User: How does this starting design, a 65-residue minibinder, sit on its target, a GspD-like N0 domain-containing protein from a Bdellovibrionales bacterium?

Starting design: DDLQEEFRELLEAFRELFKDKSSDEEELRELMNRLIEVYFKIIDNGGEPENEDEFDEYLEAVFKR

Target: MKNAFKISLLLVCFLSINVYASKKFDFSFKEKNILNVLSEYSEKTGTQFIVSPAVRGKISIIFPEEVTKEQAFNALSTSLALNGYTTIKEGESLKVLPARVAQRSNLEIYDSLPPAQPERMITYIYKLKTRSAEEIFKNLRMLNSKDGETQVDAKSKSLIFTDWVTNIQRIHHLLAKLDK

This is the structural model for those sequences.
Amino acid sequence: MKNAFKISLLLVCFLSINVYASKKFDFSFKEKNILNVLSEYSEKTGTQFIVSPAVRGKISIIFPEEVTKEQAFNALSTSLALNGYTTIKEGESLKVLPARVAQRSNLEIYDSLPPAQPERMITYIYKLKTRSAEEIFKNLRMLNSKDGETQVDAKSKSLIFTDWVTNIQRIHHLLAKLDK
Amino acid sequence: DDLQEEFRELLEAFRELFKDKSSDEEELRELMNRLIEVYFKIIDNGGEPENEDEFDEYLEAVFKR
Repeated sequence: MKNAFKISLLLVCFLSINVYASKKFDFSFKEKNILNVLSEYSEKTGTQFIVSPAVRGKISIIFPEEVTKEQAFNALSTSLALNGYTTIKEGESLKVLPARVAQRSNLEIYDSLPPAQPERMITYIYKLKTRSAEEIFKNLRMLNSKDGETQVDAKSKSLIFTDWVTNIQRIHHLLAKLDK
Repeated sequence: DDLQEEFRELLEAFRELFKDKSSDEEELRELMNRLIEVYFKIIDNGGEPENEDEFDEYLEAVFKR
């Protein structure tokens, strides 16, 4: 009696947790309007979007099976980035806007290297260990994406990058070679 | 592999251009950009770029001027 009750309670909790945590859905599209894809993601996940009127175009996303919310968002973010659009969290909503406009927005600021996904515009602050910022700053701009920018804070001996997070990871890799 | 061969050829081209005192600084930067592109393609495919010490030397030469 007691062991059967305990096993039944654990099973119910286990099933509830697993169902909630493992929710998956279809998120594959062929040449579908970006606004329609955003609308479908919003309906399936409850995510609120605020979309710039400049957002246009079509995307294709191909998954062999159903995906989680995180997997769908990583693919969506990469597809938006291929079209030059980034997401910015603003309160409970995600803004979708051109990356070059986002440079002048309140981007997330990182002082340690974040993961490469979701693909988005960010600000990354790199504190130099051994080199003067002025010494290498001029040529670092060649590593920027077309949407990126590099600034120097001479007082803090820091470089400030605004760019796609995947490009910032590449820039960081090369900086580690240069700042020995 | 094709990426490693391309990387090797770009290193050779950079080496020749870098030895020439009259070389255009813009040409060196363009070649370094192509080197960097292939470098990361090799890494993204799970490989290790051959002659990385030579690449590092050239990277320093371009970026510390």

Reply: Its second and third helices lie against a helical surface of the target. Binder Ile36, Phe40, Phe55 and Leu59 gather around target Leu174, while binder Phe63 reaches target Leu140, Met142, Leu143 and Leu178. Nearby, binder Glu52 and Asp56 form salt bridges with target Lys177. Throughout, residues numbered above 100 are the target's. All structures and effects here come from a prediction model, and real binding may differ.

User: Each round builds on the best design so far, the template. What does swapping glutamate 60 to tyrosine do?

Reply: Glu60 forms a salt bridge with target Arg131. Predicted affinity holds about level, so the template stays. Tyr60 hydrogen-bonds to Arg131 and rests against it and Leu178, perhaps offsetting the lost charge pair.

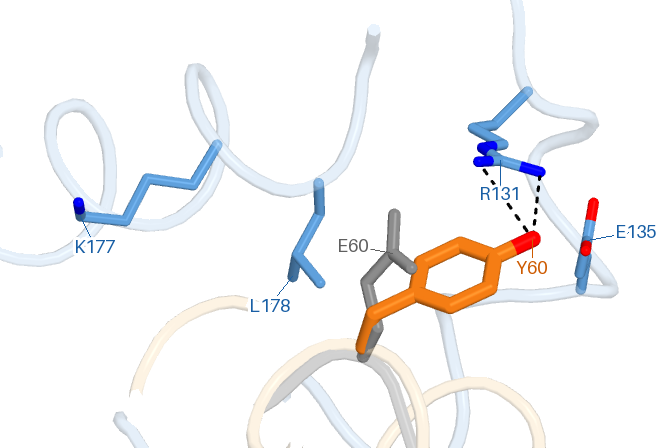
Glutamate 60 to tyrosine, with the old side chain gray, the new one orange, and target residues including Arg131 and Leu178 blue. Here and below, any dashes link polar atoms that lie close in one sampled model; the discussion ignores those that don't recur across predictions.

User: And phenylalanine 40 to glutamate?

Reply: Phe40 lies against target Arg170, His173 and Leu174. The variant is far less likely to bind, by the model, and is dropped. No reliable placement emerges, but a charged group probably suits Leu174 poorly, even with an arginine nearby.

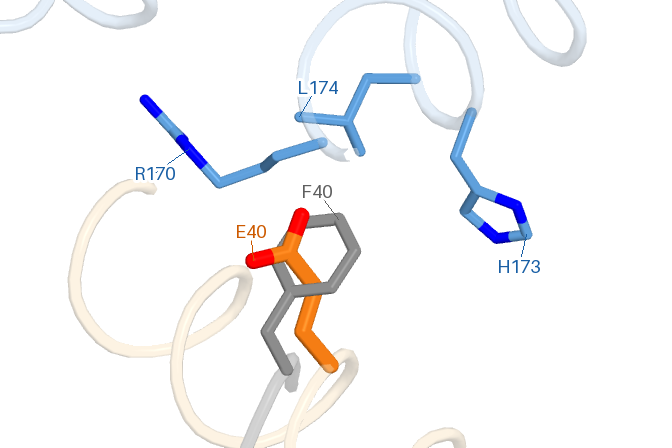
Phenylalanine 40 to glutamate, beside target Arg170, His173 and Leu174.

User: What about lysine 64 to glutamate with arginine 65 to tyrosine?

Reply: Lys64 touches the similarly charged target Arg131, and Arg65 grazes Asn139. The predicted effect is roughly neutral, and neither swap is kept. Glu64 makes a salt bridge with Arg131 but approaches the negative Glu135. Tyr65 gains a backbone hydrogen bond to Lys138, while binder Val62 loses its own to Asn139. These trades may cancel.

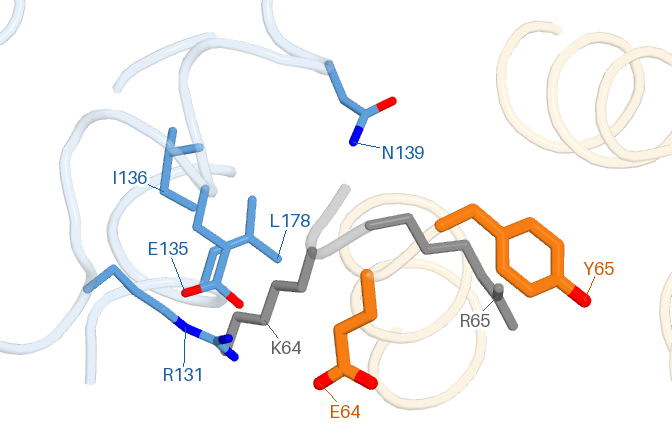
Lysine 64 to glutamate and arginine 65 to tyrosine, near target Arg131, Glu135 and Asn139.

User: How does arginine 65 to methionine fare?

Reply: Arg65, at the binder's tail, only brushes target Asn139. Predicted affinity rises, and this becomes the template. Met65 makes a backbone hydrogen bond to Lys138, and binder Val62 now meets Met142. Removing a positive charge near Lys138 may help the tail settle.

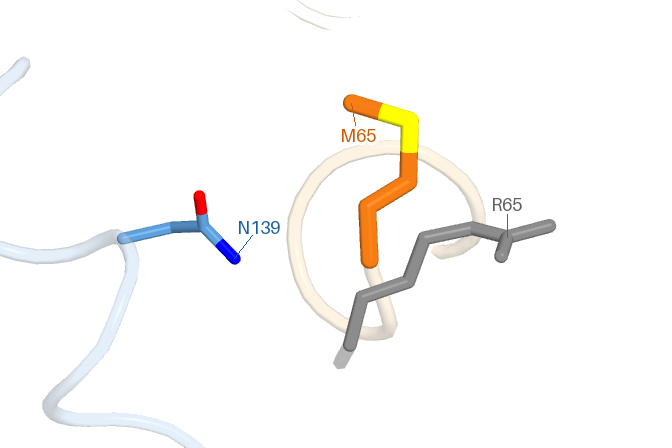
Arginine 65 to methionine, beside target Asn139.

User: Aspartate 1 to serine?

Reply: Asp1, at the opposite end, has no consistent contact with the target. The modelled interaction is essentially unchanged, and the template stands. Ser1 finds no steady partner either, which probably explains the indifference, although binder Phe55 loses touch with Lys177.

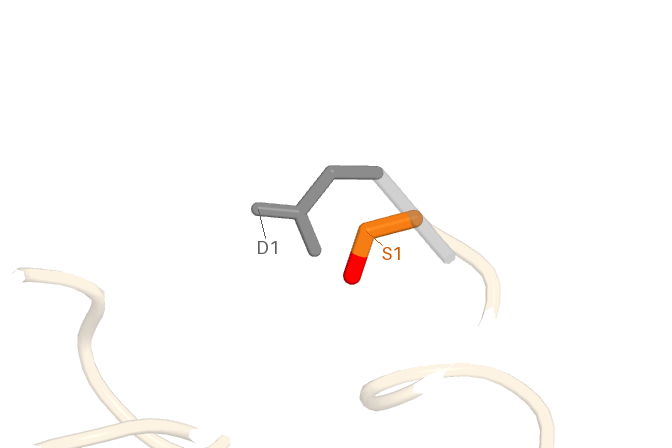
Aspartate 1 to serine, with no target residue close enough to draw.

User: What happens with arginine 29 to proline?

Reply: Arg29, in the second helix, hydrogen-bonds to target Asn139 and sits near the positive Lys138. The variant is about equal by the score and is not adopted. Pro29 merely skims Met142. Relief from charge repulsion might balance the lost bond and proline's usual cost to a helix.

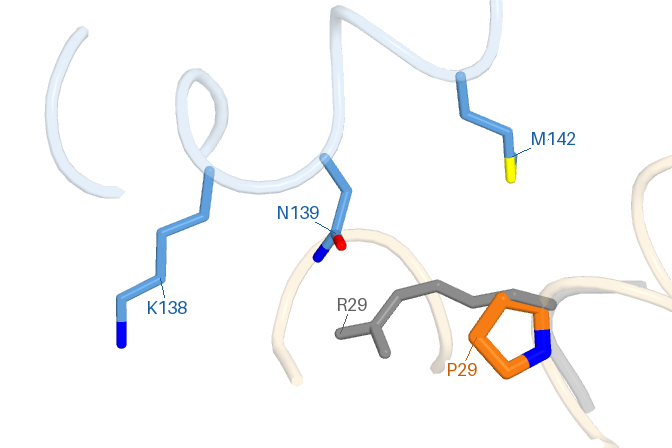
Arginine 29 to proline, near target Lys138, Asn139 and Met142.

User: And lysine 64 to leucine?

Reply: In this template, Lys64 ends the third helix and hardly reaches target Arg131. The modelled interaction gets stronger, so Leu64 joins Met65 in the template. Leucine leans on Glu135, plausibly offering nonpolar contact without repelling either that glutamate or Arg131.

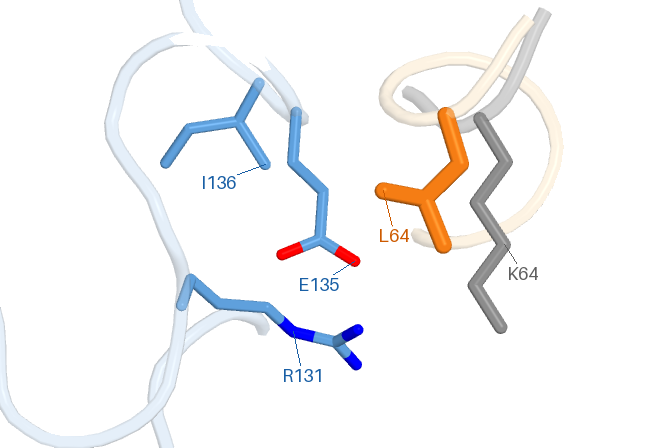
Lysine 64 to leucine, near target Arg131, Glu135 and Ile136.

User: What does phenylalanine 63 to methionine do?

Reply: Phe63 nestles among target Asn139, Leu140, Met142, Leu143 and Leu178, with a backbone hydrogen bond to Asn139. Predicted affinity falls sharply, and the template stays. Met63 reaches Ile136 but gives up Met142, Leu143 and the hydrogen bond, while binder Met32 also leaves Met142. In this setting, the flexible chain seems to fill the hollow less well than the ring.

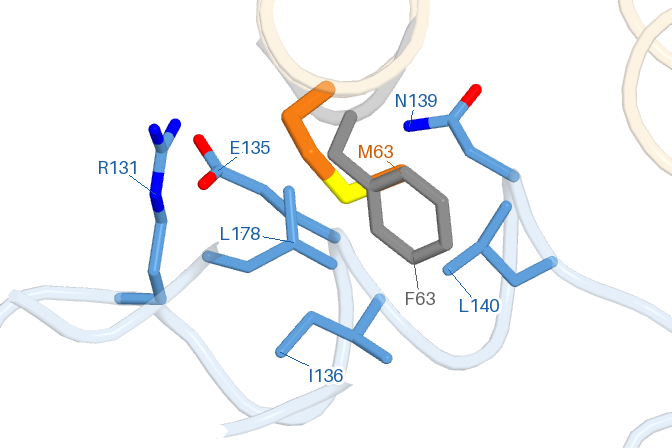
Phenylalanine 63 to methionine, with the old binder laid onto the new pose, near target Ile136, Asn139, Leu140 and Leu178.

User: How about phenylalanine 40 to leucine with valine 62 to aspartate?

Reply: Phe40 covers target Arg170, His173 and Leu174, while Val62 touches Met142 and has a backbone hydrogen bond to Asn139. The predicted effect is strongly negative, and both are discarded. The binder's position is too uncertain to read contacts. Losing the ring or putting a charge beside Met142 could each hurt, and this round cannot separate them.

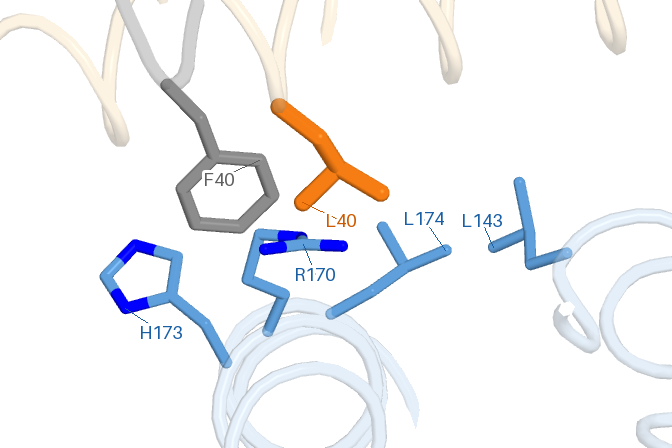
Phenylalanine 40 to leucine, near target Leu143, Arg170, His173 and Leu174.

User: And phenylalanine 40 to histidine with methionine 65 to phenylalanine?

Reply: Phe40 holds the same patch, and Met65 now lightly contacts target Lys138 and Asn139. This pair is far inferior by the score and is left behind. His40 keeps Arg170 and Leu174 but misses His173, while Phe65 lies against Lys138. Among other shifts, binder Leu64 gains Arg131 and Ile136, and Glu60 loses its salt bridge. The smaller, more polar ring at position 40 is a plausible cause, though neither swap is isolated.

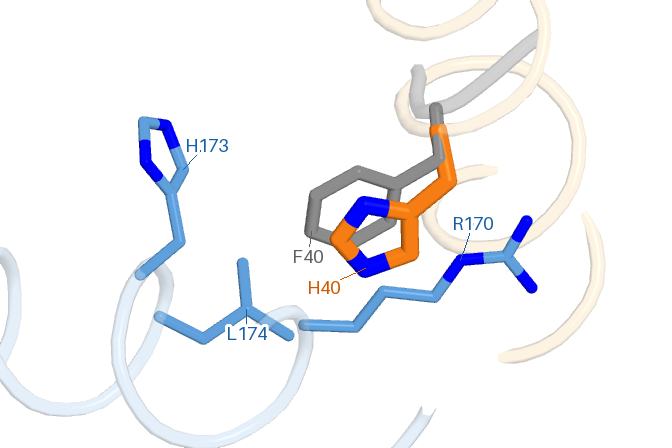
Phenylalanine 40 to histidine, beside target Arg170, His173 and Leu174.

User: Leucine 59 to asparagine?

Reply: Leu59, in the third helix, fits against target Leu174, Lys177 and Leu178. The modelled interaction gets much weaker, so leucine stays. Asn59 scarcely reaches Leu174, binder Tyr39 and Phe55 stop packing against Lys177, and Met32 leaves Met142. A polar amide probably cannot support this greasy center.

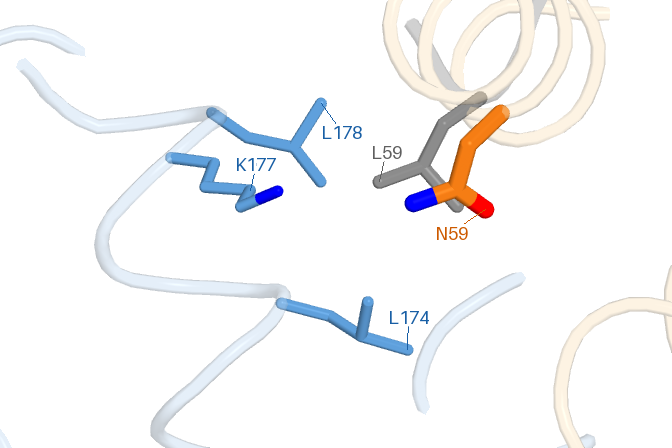
Leucine 59 to asparagine, facing target Leu174, Lys177 and Leu178.

User: What about asparagine 33 to methionine with phenylalanine 63 to methionine?

Reply: Asn33, in the second helix, only grazes target Met142 here, and Phe63 occupies its hollow beside Leu140 and Leu143. Together the swaps make the design more likely to bind, by the model, and both enter the template. Met33 presses against Met142, and Met63 retains all the ring's contacts, including the backbone bond. Binder Arg29 also gains Met142 and Glu60 gains Leu178, though Phe55 loses Lys177.

Only Met33 distinguishes this from the earlier Met63 variant, so it accounts for the recovery, perhaps by holding Met142 against the binder. What it would do alongside Phe63 is unknown.

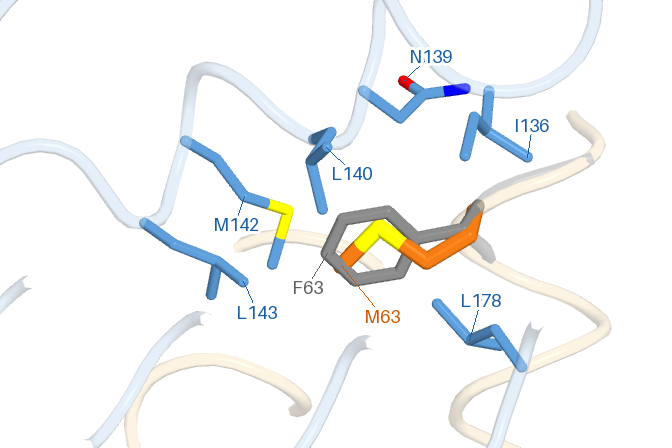
Phenylalanine 63 to methionine, among target Asn139, Leu140, Met142, Leu143 and Leu178.

User: What does phenylalanine 40 to leucine do alone?

Reply: The ring still spans target Arg170, His173 and Leu174. There is a large fall in predicted affinity, and Phe40 is retained. Leu40 touches only Arg170. Binder Tyr39 picks up Leu174, but Asp44 loses a salt bridge to Arg170, and Met32 and Val62 part from Met142. Being hydrophobic is apparently insufficient here without the ring's breadth.

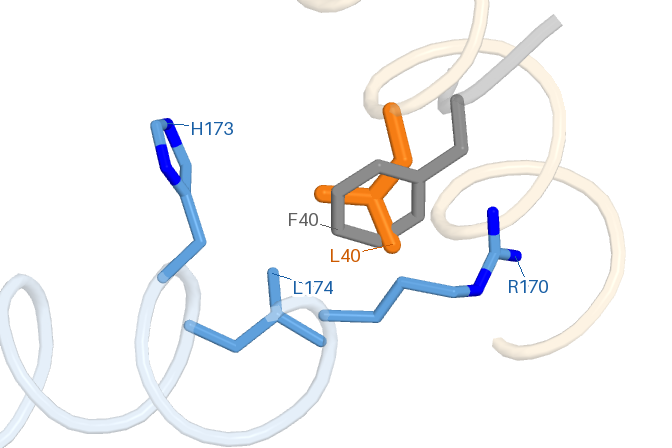
Phenylalanine 40 to leucine, beside target Arg170, His173 and Leu174.

User: And arginine 29 to glutamine?

Reply: Arg29 now touches target Met142 as well as bonding to Asn139 near Lys138. Predicted affinity hardly moves, leaving the template as it is. Gln29 preserves the packing and hydrogen bond without the charge, suggesting that charge matters little here.

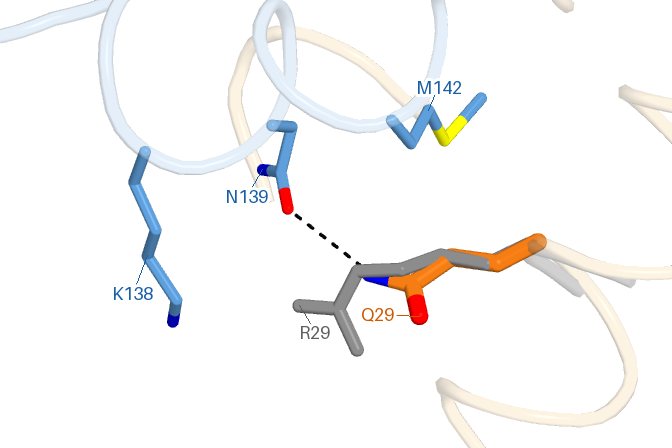
Arginine 29 to glutamine, near target Lys138, Asn139 and Met142.

User: How does valine 62 to glycine fare?

Reply: Val62 rests on target Met142 and has a backbone hydrogen bond to Asn139. The predicted effect is negative, so valine remains. Gly62 keeps the bond but loses Met142, as do binder Met32 and Met63. New contacts from Ile36 to Leu143 and Leu64 to Ile136 apparently do not compensate. Glycine likely leaves a gap and may loosen the helix.

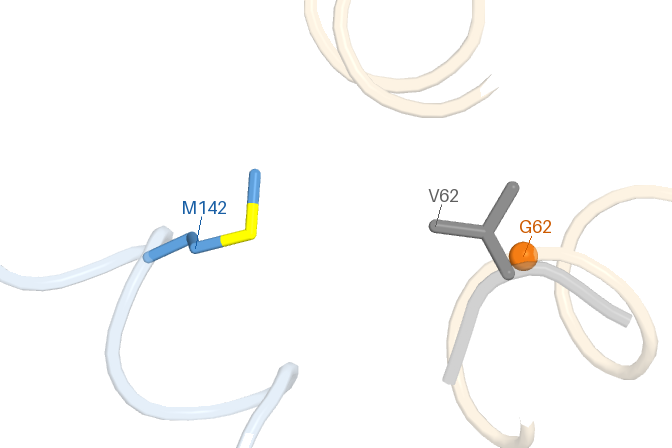
Valine 62 to glycine, beside target Met142.

User: Which design comes out best overall?

Reply: The one carrying asparagine 33 to methionine, phenylalanine 63 to methionine, lysine 64 to leucine and arginine 65 to methionine. It is far superior to the start by the score, and its interface is predicted with confidence.

Final design: DDLQEEFRELLEAFRELFKDKSSDEEELRELMMRLIEVYFKIIDNGGEPENEDEFDEYLEAVMLM

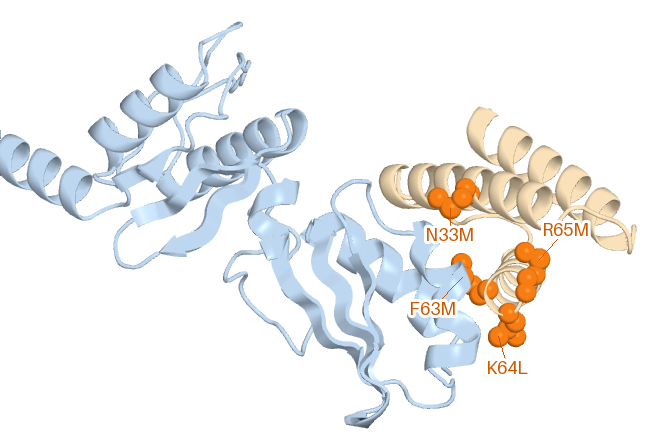
The whole final complex, with the target pale blue, the binder pale orange, and side chains that differ from the start as orange spheres.

User: What does this target want from a binder?

Reply: The predictions favor continuous nonpolar cover from target Met142 across to Leu174 and Leu178. On the binder, that means phenylalanine at 40, leucine at 59, and Met32, Met33 and Val62 around Met142. Position 63 suits a large hydrophobic side chain, with methionine favored only when Met33 accompanies it.

At the tail, the predictions prefer leucine at 64 and methionine at 65 to the original positive charges. Acidic residues at 44, 52, 56 and 60 pair with target Arg170, Lys177 and Arg131, although tyrosine serves about equally at 60 and the others go untested. Positions 1 and 29 tolerate the swaps tried. The changes to avoid, by the model, are a smaller or charged residue at 40, a polar one at 59, and removal of the side chain at 62.